# Fitting an antibody to an AlpA family transcriptional regulator

How does a binder grip a surface where flexible lysines and arginines lie among hydroxyl groups and patches of hydrocarbon? Burying charged or polar groups strips away their water, so packing must be balanced against finding them new partners. This site, on an AlpA family transcriptional regulator from Sphaerotilaceae, poses that problem to an antibody Fv. All structures and binding effects here are computed predictions, and none is measured.

Target: MSAVNPSASGPEAKPRKTTAQPLHAAQIQDALLKLQTVSALTGLGKTSIYERIKTGEFKPVRLGTRCTRFRASDVNAWLQAQGK

Starting design: VH: QVQLLESGGKLVKPGGSLRLSCAASGFTFDIYPMIWIRQAPGKGLEWISYISAISDNIIYADSLMGRFTISRDNAKNSLYLQMNSLRTEDTAVYYCARQEPPDDNETSDYLGLKHWGQGTLVTVSS VL: DIVMTQSPLSLPVTPGEPASISCRSSQSLLDSDGNTQLEWYLQKPGQSPQLLIYLVSNRASGVPDRFSGSGSGTDFTLKISRVEAEDAGVYYCMQGRKDPHTFGGGTKVEIK

Predicted starting complex, target first:
């Protein structure tokens, strides 16, 4: 693969945005939250969330190899624990 | 920077067993799902197995008929494929690949398979 | 399993001319997040596959803008606006919508 051609292009951006889940979904106890929503609610980046999956602190819901969700009740319980 | 290196491919007889390894470096291995993909000589690509970062989700292609087992050792940054009851149809180059995590800019949860190893050849022949 | 059907199987191309490769899936590749889980890979002779396009139309880092992807639902197309010699190899579509993931049979692009 050749080096970036400085005369031909601007920065290589991530061009596609996923559909954002409304933040009020976190108020529904049975809601399954996307990683993006969990990040917005907790202030954690994706790597920090993955580390918490590793430790068992966040429990993923695996709906497929490319579809991981989090229960709103679990995320809210985690948030409550941080406020103590 | 990201490097994946498969090893263990060799000539085995039908009915035999073989364990492949994939050594990972240059990234935090234990938060990434991993995939095995194979390619028979002169043929196309076949996705054959997936394992999540914490091994709580494991998927196999139906073509394997339960003969292969994927595993990982996160302490050793290593991915494995145990192949049992090998058949001549299992002759292939075996690649490991890293599944990309979602990025922080909200564009996608998954960005395809950017990082592949060089492959290791398994030949099953009498 | 979702079956991925590519056409043509072989595509001889004169350098500088356009090329078009078709991929059809047996089921919709649209997921519940609104993402269509279709990727394109190129395997150059003697090399591991490399990602070209993800989510139907997004070029992977370092992929020249002469490559473009399009389509929706079950019908997808990879276009190369002006084929270069380095584009020779086998092109595969792949679906990530359902497990197990599946590849198309491949399209061999040859430079005439």
């Amino acid at each position: 693969m050749s080096a970036v051609n400085p005369s031909a292009s601007g920065p290589e951006a991530k061009p596609r945005k996923t559909t954002a889940q409304p933040l009020h979904a976190a108020q529904i106890q049975d809601a399954l939250l996307k990683l993006q929503t969990v990040s917005a609610l907790t202030g954690l980046g994706k790597t920090s969330i993955y580390e918490r999956i590793k430790t068992g602190e966040f429990k993923p819901v695996r709906l497929g190899t490319r579809c991981t969700r989090f229960r709103a009740s679990d995320v809210n319980a985690w948030l409550q624990a941080q406020g103590k | 920077q990201v490097q994946l290196l498969e090893s263990g491919g060799k000539l085995v007889k039908p009915g035999g067993s073989l364990r492949l390894s994939c050594a990972a470096s240059g990234f935090t291995f234990d938060i990434y799902p991993m995939i095995w993909i194979r390619q028979a000589p002169g043929k196309g690509l076949e996705w054959i197995s997936y394992i999540s970062a914490i091994s709580d989700n494991i998927i196999y292609a139906d073509s394997l008929m339960g003969r292969f087992t994927i595993s990982r050792d996160n302490a050793k940054n290593s991915l494995y494929l145990q192949m049992n009851s090998l058949r001549t149809e299992d002759t292939a180059v075996y690649y490991c690949a890293r599944q990309e995590p979602p990025d922080d800019n909200e564009t996608s949860d998954y960005l395809g398979l950017k990082h592949w190893g060089q492959g290791t050849l398994v030949t099953v022949s009498s | 399993d979702i079956v991925m059907t590519q056409s043509p199987l072989s595509l001889p191309v004169t350098p500088g001319e356009p090329a078009s490769i078709s991929c059809r899936s047996s089921q919709s590749l649209l997921d519940s997040d609104g993402n269509t889980q279709l990727e394109w890979y190129l395997q150059k002779p003697g090399q591991s596959p490399q990602l070209l396009i993800y989510l139907v139309s997004n070029r992977a880092s370092g992929v020249p803008d002469r490559f473009s992807g399009s389509g929706s639902g079950t019908d997808f197309t990879l276009k190369i606006s002006r084929v270069e010699a380095e584009d020779a190899g086998v092109y595969y579509c792949m679906q990530g919508r359902k497990d197990p993931h599946t590849f198309g049979g491949g399209t061999k692009v040859e430079i005439k």

Residues labelled VH or VL belong to the binder and are numbered sequentially along each chain.

## 1. VL p.Ser61Arg

Q: VL Ser61, in CDR-L2, hydrogen-bonds to target Glu12. Where is the arginine variant predicted to stand against the starting design?

A: About level. The pose shifts and the arginine finds no lasting partner, so the original hydrogen bond seems dispensable.

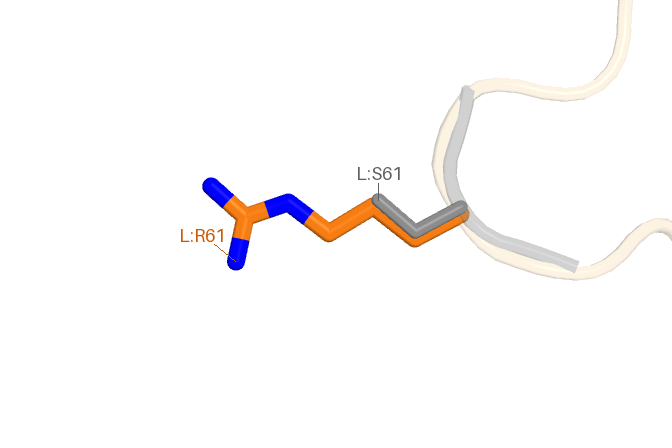
VL p.Ser61Arg, with the old side chain gray and the new one orange; target residues, blue in these close-ups, are too distant to appear. Dashes in these pictures mark polar contacts in a single prediction; the description keeps to bonds found in a majority of the models.

## 2. VH p.Asp30Asn

Q: VH Asp30, in CDR-H1, packs against target Lys54 and forms a salt bridge with it. Does asparagine make the modelled binder stickier?

A: No, less sticky. Asparagine only grazes the lysine, and VH Pro101 loses its contact with target Tyr50. The two side chains are similar in size, so the missing charge is the likely cause.

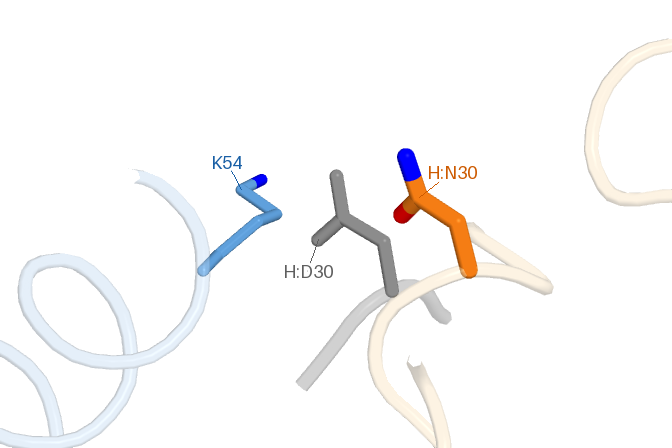
VH p.Asp30Asn beside target Lys54.

## 3. VH p.Ser108Ala

Q: VH Ser108, in CDR-H3, brushes target Arg16. Is alanine expected to hold the target more firmly?

A: No, about as firmly. Alanine makes no stable contact, while VH Tyr110 gains a hydrogen bond to the backbone of target Arg66. The serine hydroxyl apparently contributes little.

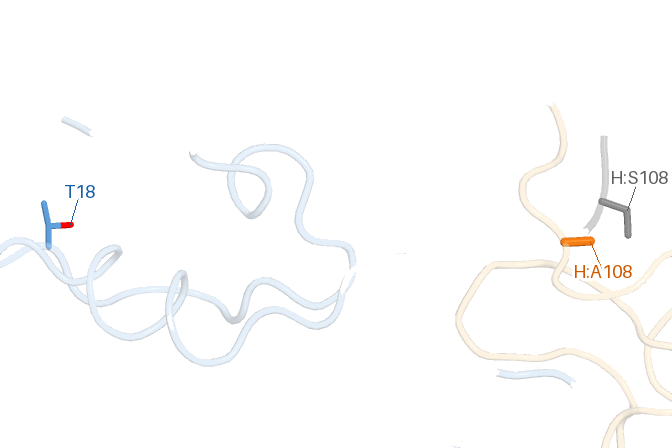
VH p.Ser108Ala near target Thr18.

## 4. VH p.Ile54Val and VL p.His101Trp

Q: VH Ile54, in CDR-H2, rests against target Ile53 and Lys54. VL His101, in CDR-L3, hydrogen-bonds to target Thr65 and lies against Arg66. True or false: these substitutions change predicted binding very little.

A: False; it deteriorates. In a shifted pose, valine keeps target Lys54 but loses Ile53, while tryptophan retains the histidine's contacts and adds packing against Thr65. Either the lost hydrophobic contact or the bulkier ring could be responsible.

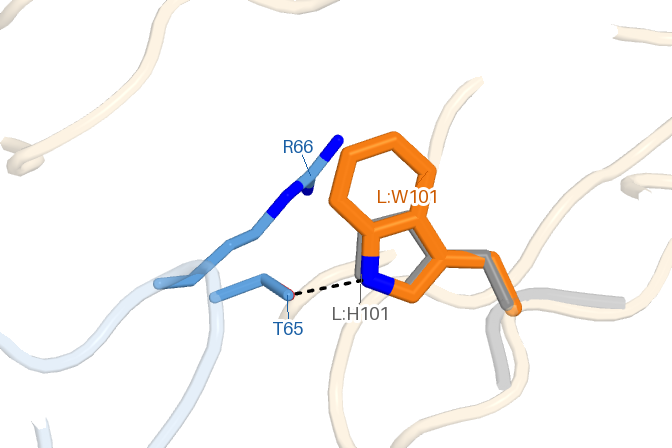
VL p.His101Trp with target Thr65 and Arg66.

## 5. VL p.Glu39Lys and VL p.Tyr54Trp

Q: VL Glu39, in CDR-L1, forms a salt bridge with target Arg66, and framework residue VL Tyr54 skims target Lys14. Is this pair's effect on predicted affinity enhancing, neutral or detrimental?

A: Strongly detrimental, and no reliable pose emerges. Turning the arginine's partner positive probably replaces attraction with repulsion, although the tryptophan may contribute too.

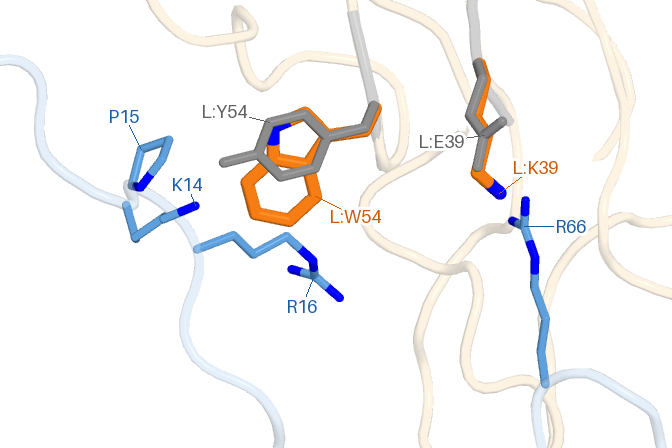
VL p.Glu39Lys and p.Tyr54Trp with target Lys14, Pro15, Arg16 and Arg66.

## 6. VL p.Asp99Asn

Q: VL Asp99, in CDR-L3, sits against target Thr65 and hydrogen-bonds to both its side chain and its backbone. Where does asparagine place the design in predicted binding?

A: Far behind the best design so far, with no trustworthy pose. A carboxylate can accept hydrogen bonds on both oxygens. Asparagine removes the charge and replaces one acceptor with a donor, which plausibly undoes the hold on the threonine.

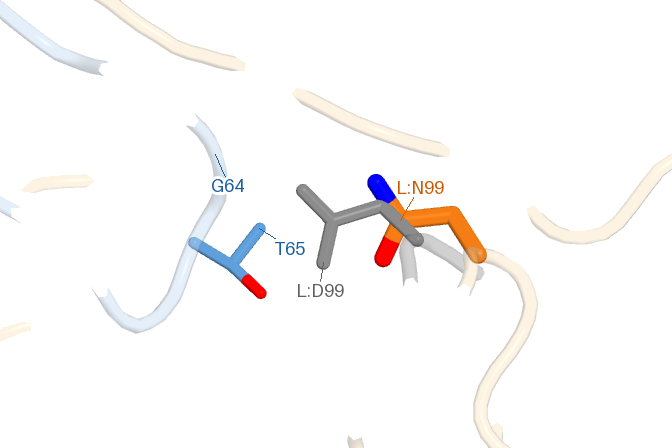
VL p.Asp99Asn beside target Gly64 and Thr65.

## 7. VH p.Ser108Ala and VH p.Gly112Lys

Q: In CDR-H3, VH Ser108 lightly touches target Arg16, as VH Gly112 does target Arg66. Is this variant predicted to be stickier?

A: No, far less sticky, and its placement is uncertain. The alanine alone is tolerated in variant 3, which implicates the lysine. A long, positive side chain probably crowds or repels target Arg66.

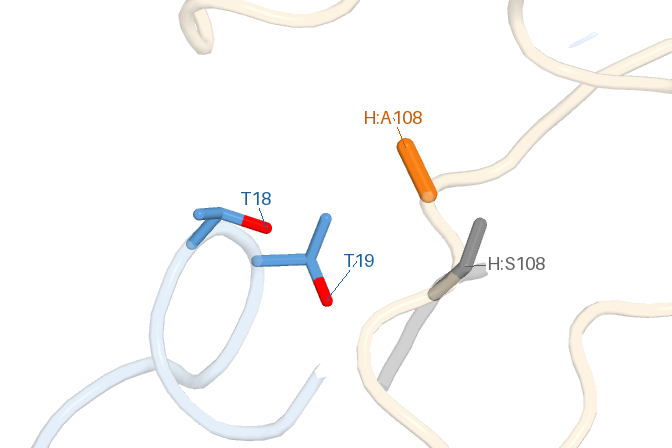
VH p.Ser108Ala near target Thr18 and Thr19.

## 8. VH p.Asn57Glu and VH p.Lys114Asp

Q: VH Asn57, in CDR-H2, leans on target Arg62, while VH Lys114, in CDR-H3, has no regular target contact. Do these substitutions leave the target more firmly bound in the model?

A: No, less firmly. The glutamate packs against target Arg62 and Thr65 without a salt bridge, and the aspartate stays unengaged. As the pose shifts, VH Pro101 gains target Lys46 and VH Pro102 loses target Tyr50. Either substitution could be at fault, but adding acid near a basic target is evidently not enough.

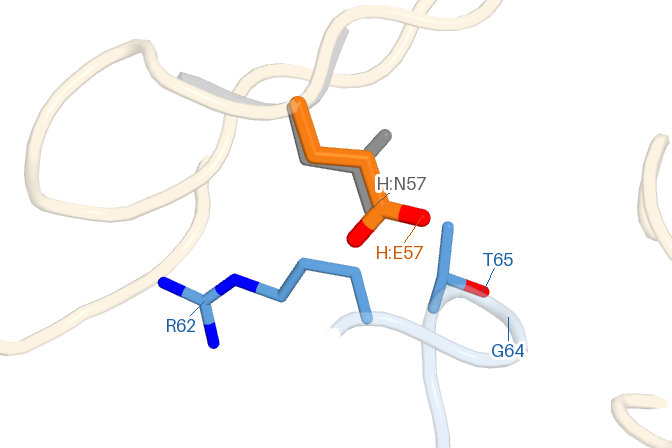
VH p.Asn57Glu with target Arg62, Gly64 and Thr65.

## 9. VH p.Ile31Gly and VH p.Glu106Asp

Q: VH Ile31, in CDR-H1, contacts target Tyr50, and VH Glu106, in CDR-H3, contacts target Gln36. True or false: shortening both changes predicted binding very little.

A: False; it improves, and this becomes the best design so far. The pose shifts, leaving glycine just touching target Lys54 and aspartate without a steady partner. These contacts do not explain the gain, and neither substitution can be credited alone.

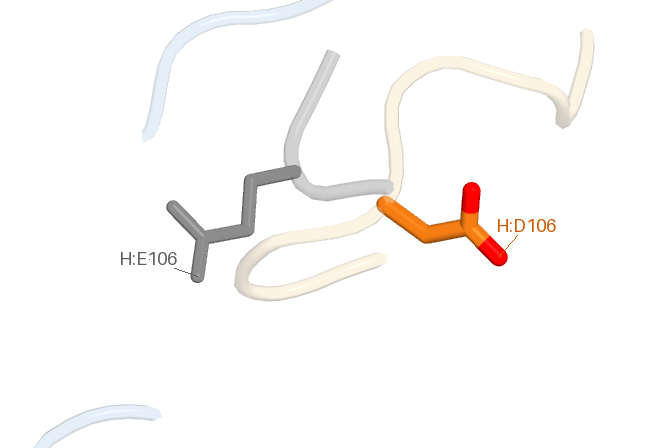
VH p.Glu106Asp, with no target residue near enough to draw.

## 10. VH p.Tyr50Arg and VH p.Asp104Glu

Q: VH Tyr50, in CDR-H2, packs against target Thr65, and VH Asp104, in CDR-H3, grazes target Lys46. How would you classify this pair's effect on computed affinity?

A: Strongly detrimental, with no dependable pose. Trading an aromatic ring for a positive charge near the target's arginines is the more drastic change and the likelier cause, though the longer acid cannot be excluded.

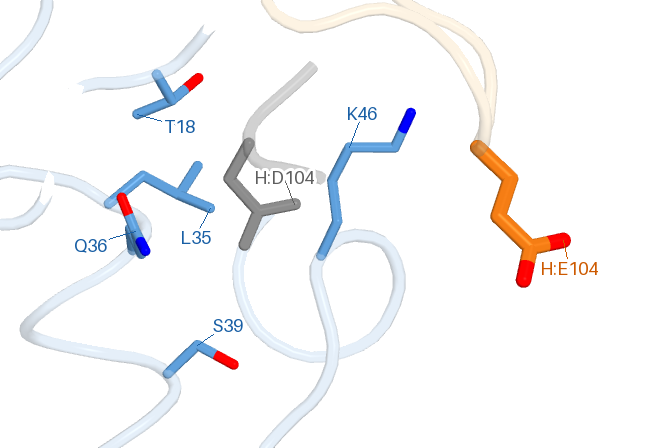
VH p.Asp104Glu with target Thr18, Leu35, Gln36, Ser39 and Lys46.

## 11. VL p.Gln37Asp and VL p.Asp99Tyr

Q: VL Gln37, in CDR-L1, hydrogen-bonds to target Arg66, and VL Asp99 holds target Thr65. Where is this variant predicted to stand against the best design so far?

A: Far behind, without a credible pose. As in variant 6, the carboxylate facing target Thr65 is gone, which may be explanation enough. The effect of VL Asp37 cannot be separated out.

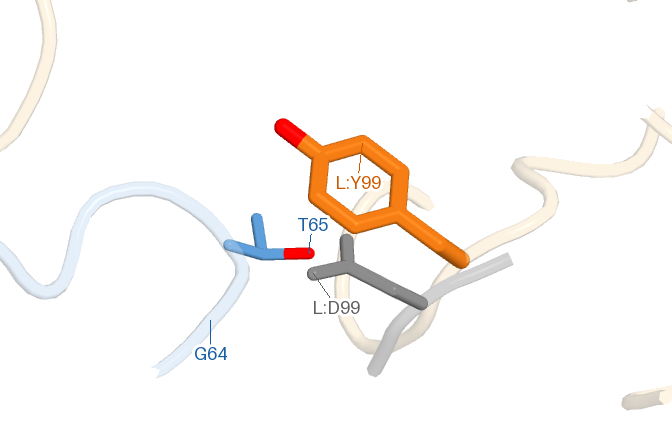
VL p.Asp99Tyr beside target Gly64 and Thr65.

## 12. VL p.Tyr54Asp

Q: Framework residue VL Tyr54 now has no persistent target contact. Does aspartate make the modelled binder stickier?

A: Yes, stickier, and the substitution is carried forward. The aspartate makes no steady contact either, but the pose shifts. VH Pro102 now packs against target Arg66, the VH Leu111 backbone hydrogen-bonds to that arginine, and VL Asp33 gains a hydrogen bond to target Thr19. VH Ile59 loses target Thr65. The benefit looks indirect: a smaller, negative residue may let the binder settle better beside the target's basic N-terminal stretch.

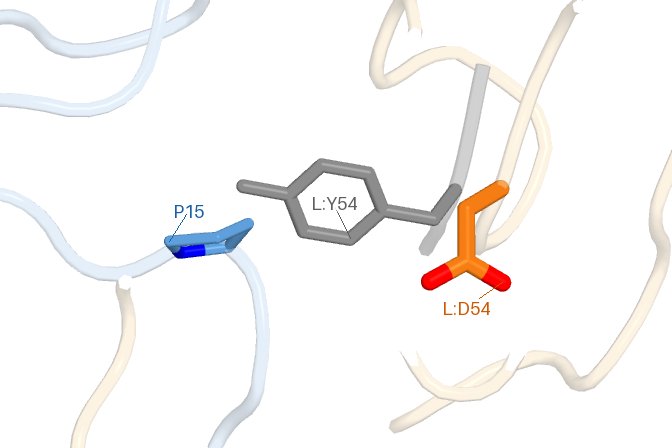
VL p.Tyr54Asp near target Pro15.

## 13. VH p.Gln99His

Q: VH Gln99, in CDR-H3, now only brushes target Arg66. Is histidine expected to hold the target more firmly?

A: No, about as firmly, so glutamine stays. Histidine packs against target Thr65 and VH Leu111 gains packing against target Arg66, but these additions apparently bring little net benefit.

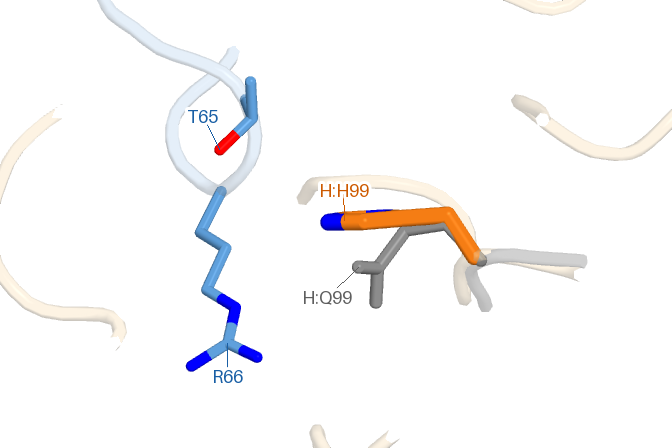
VH p.Gln99His with target Thr65 and Arg66.

## 14. VH p.Asp104Tyr and VH p.Ser108Ala

Q: VH Asp104 skims target Arg16, Lys46 and Tyr50, while VH Ser108 has no lasting contact. True or false: this pair changes predicted binding very little.

A: True, and neither is kept. The new tyrosine rests against target Tyr50 and the alanine remains unengaged. Aromatic packing may simply offset the lost negative charge.

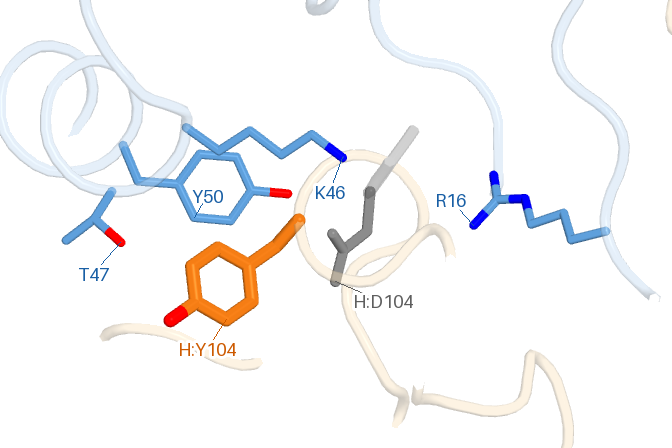
VH p.Asp104Tyr with target Arg16, Lys46, Thr47 and Tyr50.

## 15. VL p.Gln37Met

Q: VL Gln37 hydrogen-bonds to target Arg66. Is methionine enhancing, neutral or detrimental for predicted affinity?

A: Roughly neutral, so glutamine remains. Methionine packs against the arginine, suggesting that nonpolar contact of similar reach can stand in for this hydrogen bond.

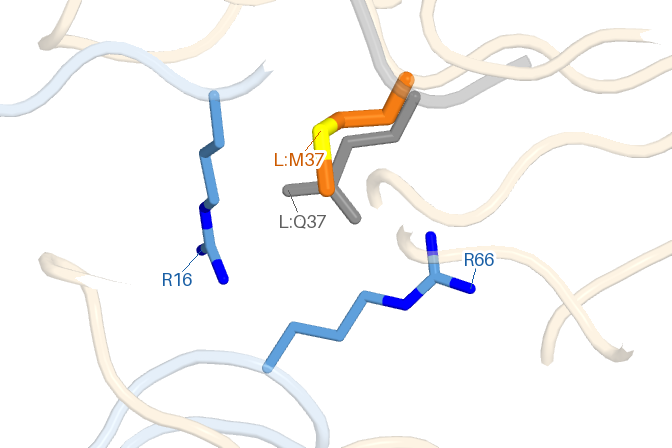
VL p.Gln37Met with target Arg16 and Arg66.

## 16. VH p.Asn57Phe and VH p.Ser108Asn

Q: VH Asn57 lies against target Arg62, and VH Ser108 has no stable partner. Where does this variant stand in predicted binding?

A: Ahead of the best design so far, and both substitutions are kept. Phenylalanine covers target Arg62, Gly64 and Thr65, while the new asparagine grazes Lys14 and Pro15. VH Leu111 gains packing against target Arg66, and VL Asn58 loses target Pro15. A flat ring may suit this strand and loop better than the glutamate of variant 8, though neither is tested alone.

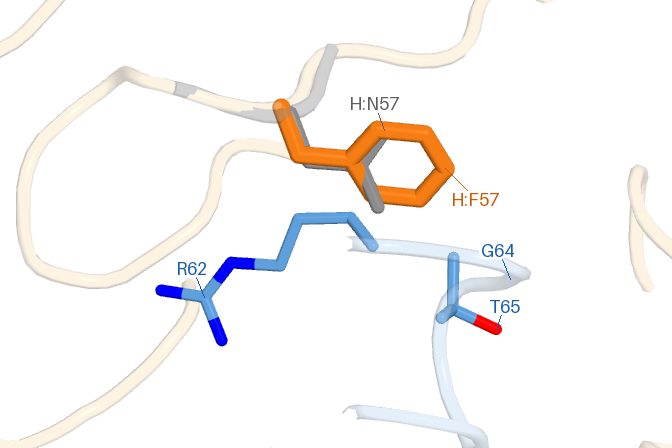
VH p.Asn57Phe with target Arg62, Gly64 and Thr65.

## The resulting design

Variant 16 is the best overall, carrying VH p.Ile31Gly, p.Asn57Phe, p.Glu106Asp and p.Ser108Asn with VL p.Tyr54Asp. It is predicted to bind far better than the starting design, with moderate confidence in the interface.

Final sequence: VH: QVQLLESGGKLVKPGGSLRLSCAASGFTFDGYPMIWIRQAPGKGLEWISYISAISDFIIYADSLMGRFTISRDNAKNSLYLQMNSLRTEDTAVYYCARQEPPDDNDTNDYLGLKHWGQGTLVTVSS VL: DIVMTQSPLSLPVTPGEPASISCRSSQSLLDSDGNTQLEWYLQKPGQSPQLLIDLVSNRASGVPDRFSGSGSGTDFTLKISRVEAEDAGVYYCMQGRKDPHTFGGGTKVEIK

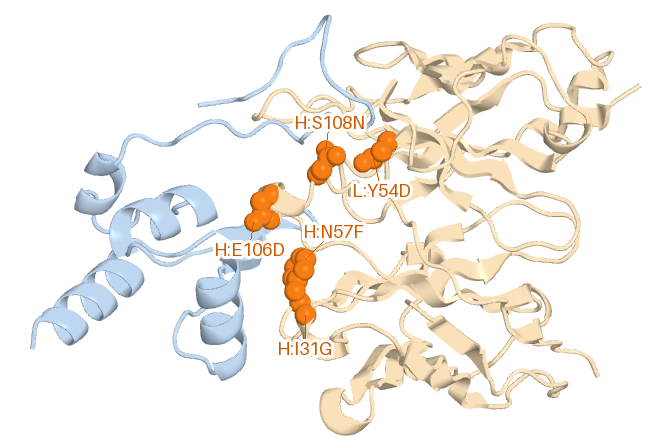
The whole final complex, with the target pale blue, the binder pale orange and side chains that differ from the start as orange spheres.

## What this target wants

The predictions favor a close polar fit around target Thr65 and Arg66. Aspartate at VL 99 and histidine at VL 101 hydrogen-bond to the threonine, with VH Tyr50 packed against it. Glutamate at VL 39 pairs with the arginine, supported by VH Leu111 and by glutamine or methionine at VL 37.

They also favor acids that meet specific partners: VH Asp30 with target Lys54, VH Asp56 with target Arg62, VL Asp33 with target Lys34 and, in the final pose, VH Asp106 with target Lys46. An aromatic ring at VH 57 and a small acid at VL 54 belong to the preferred design, while VL 61 and VH 99, 104 and 108 tolerate some variety.

The predictions argue against neutralizing VL Asp99 or VH Asp30, even with the similarly shaped asparagine. Positive side chains at VH 112, VH 50 and VL 39 also look best avoided, although each is tested only alongside another substitution.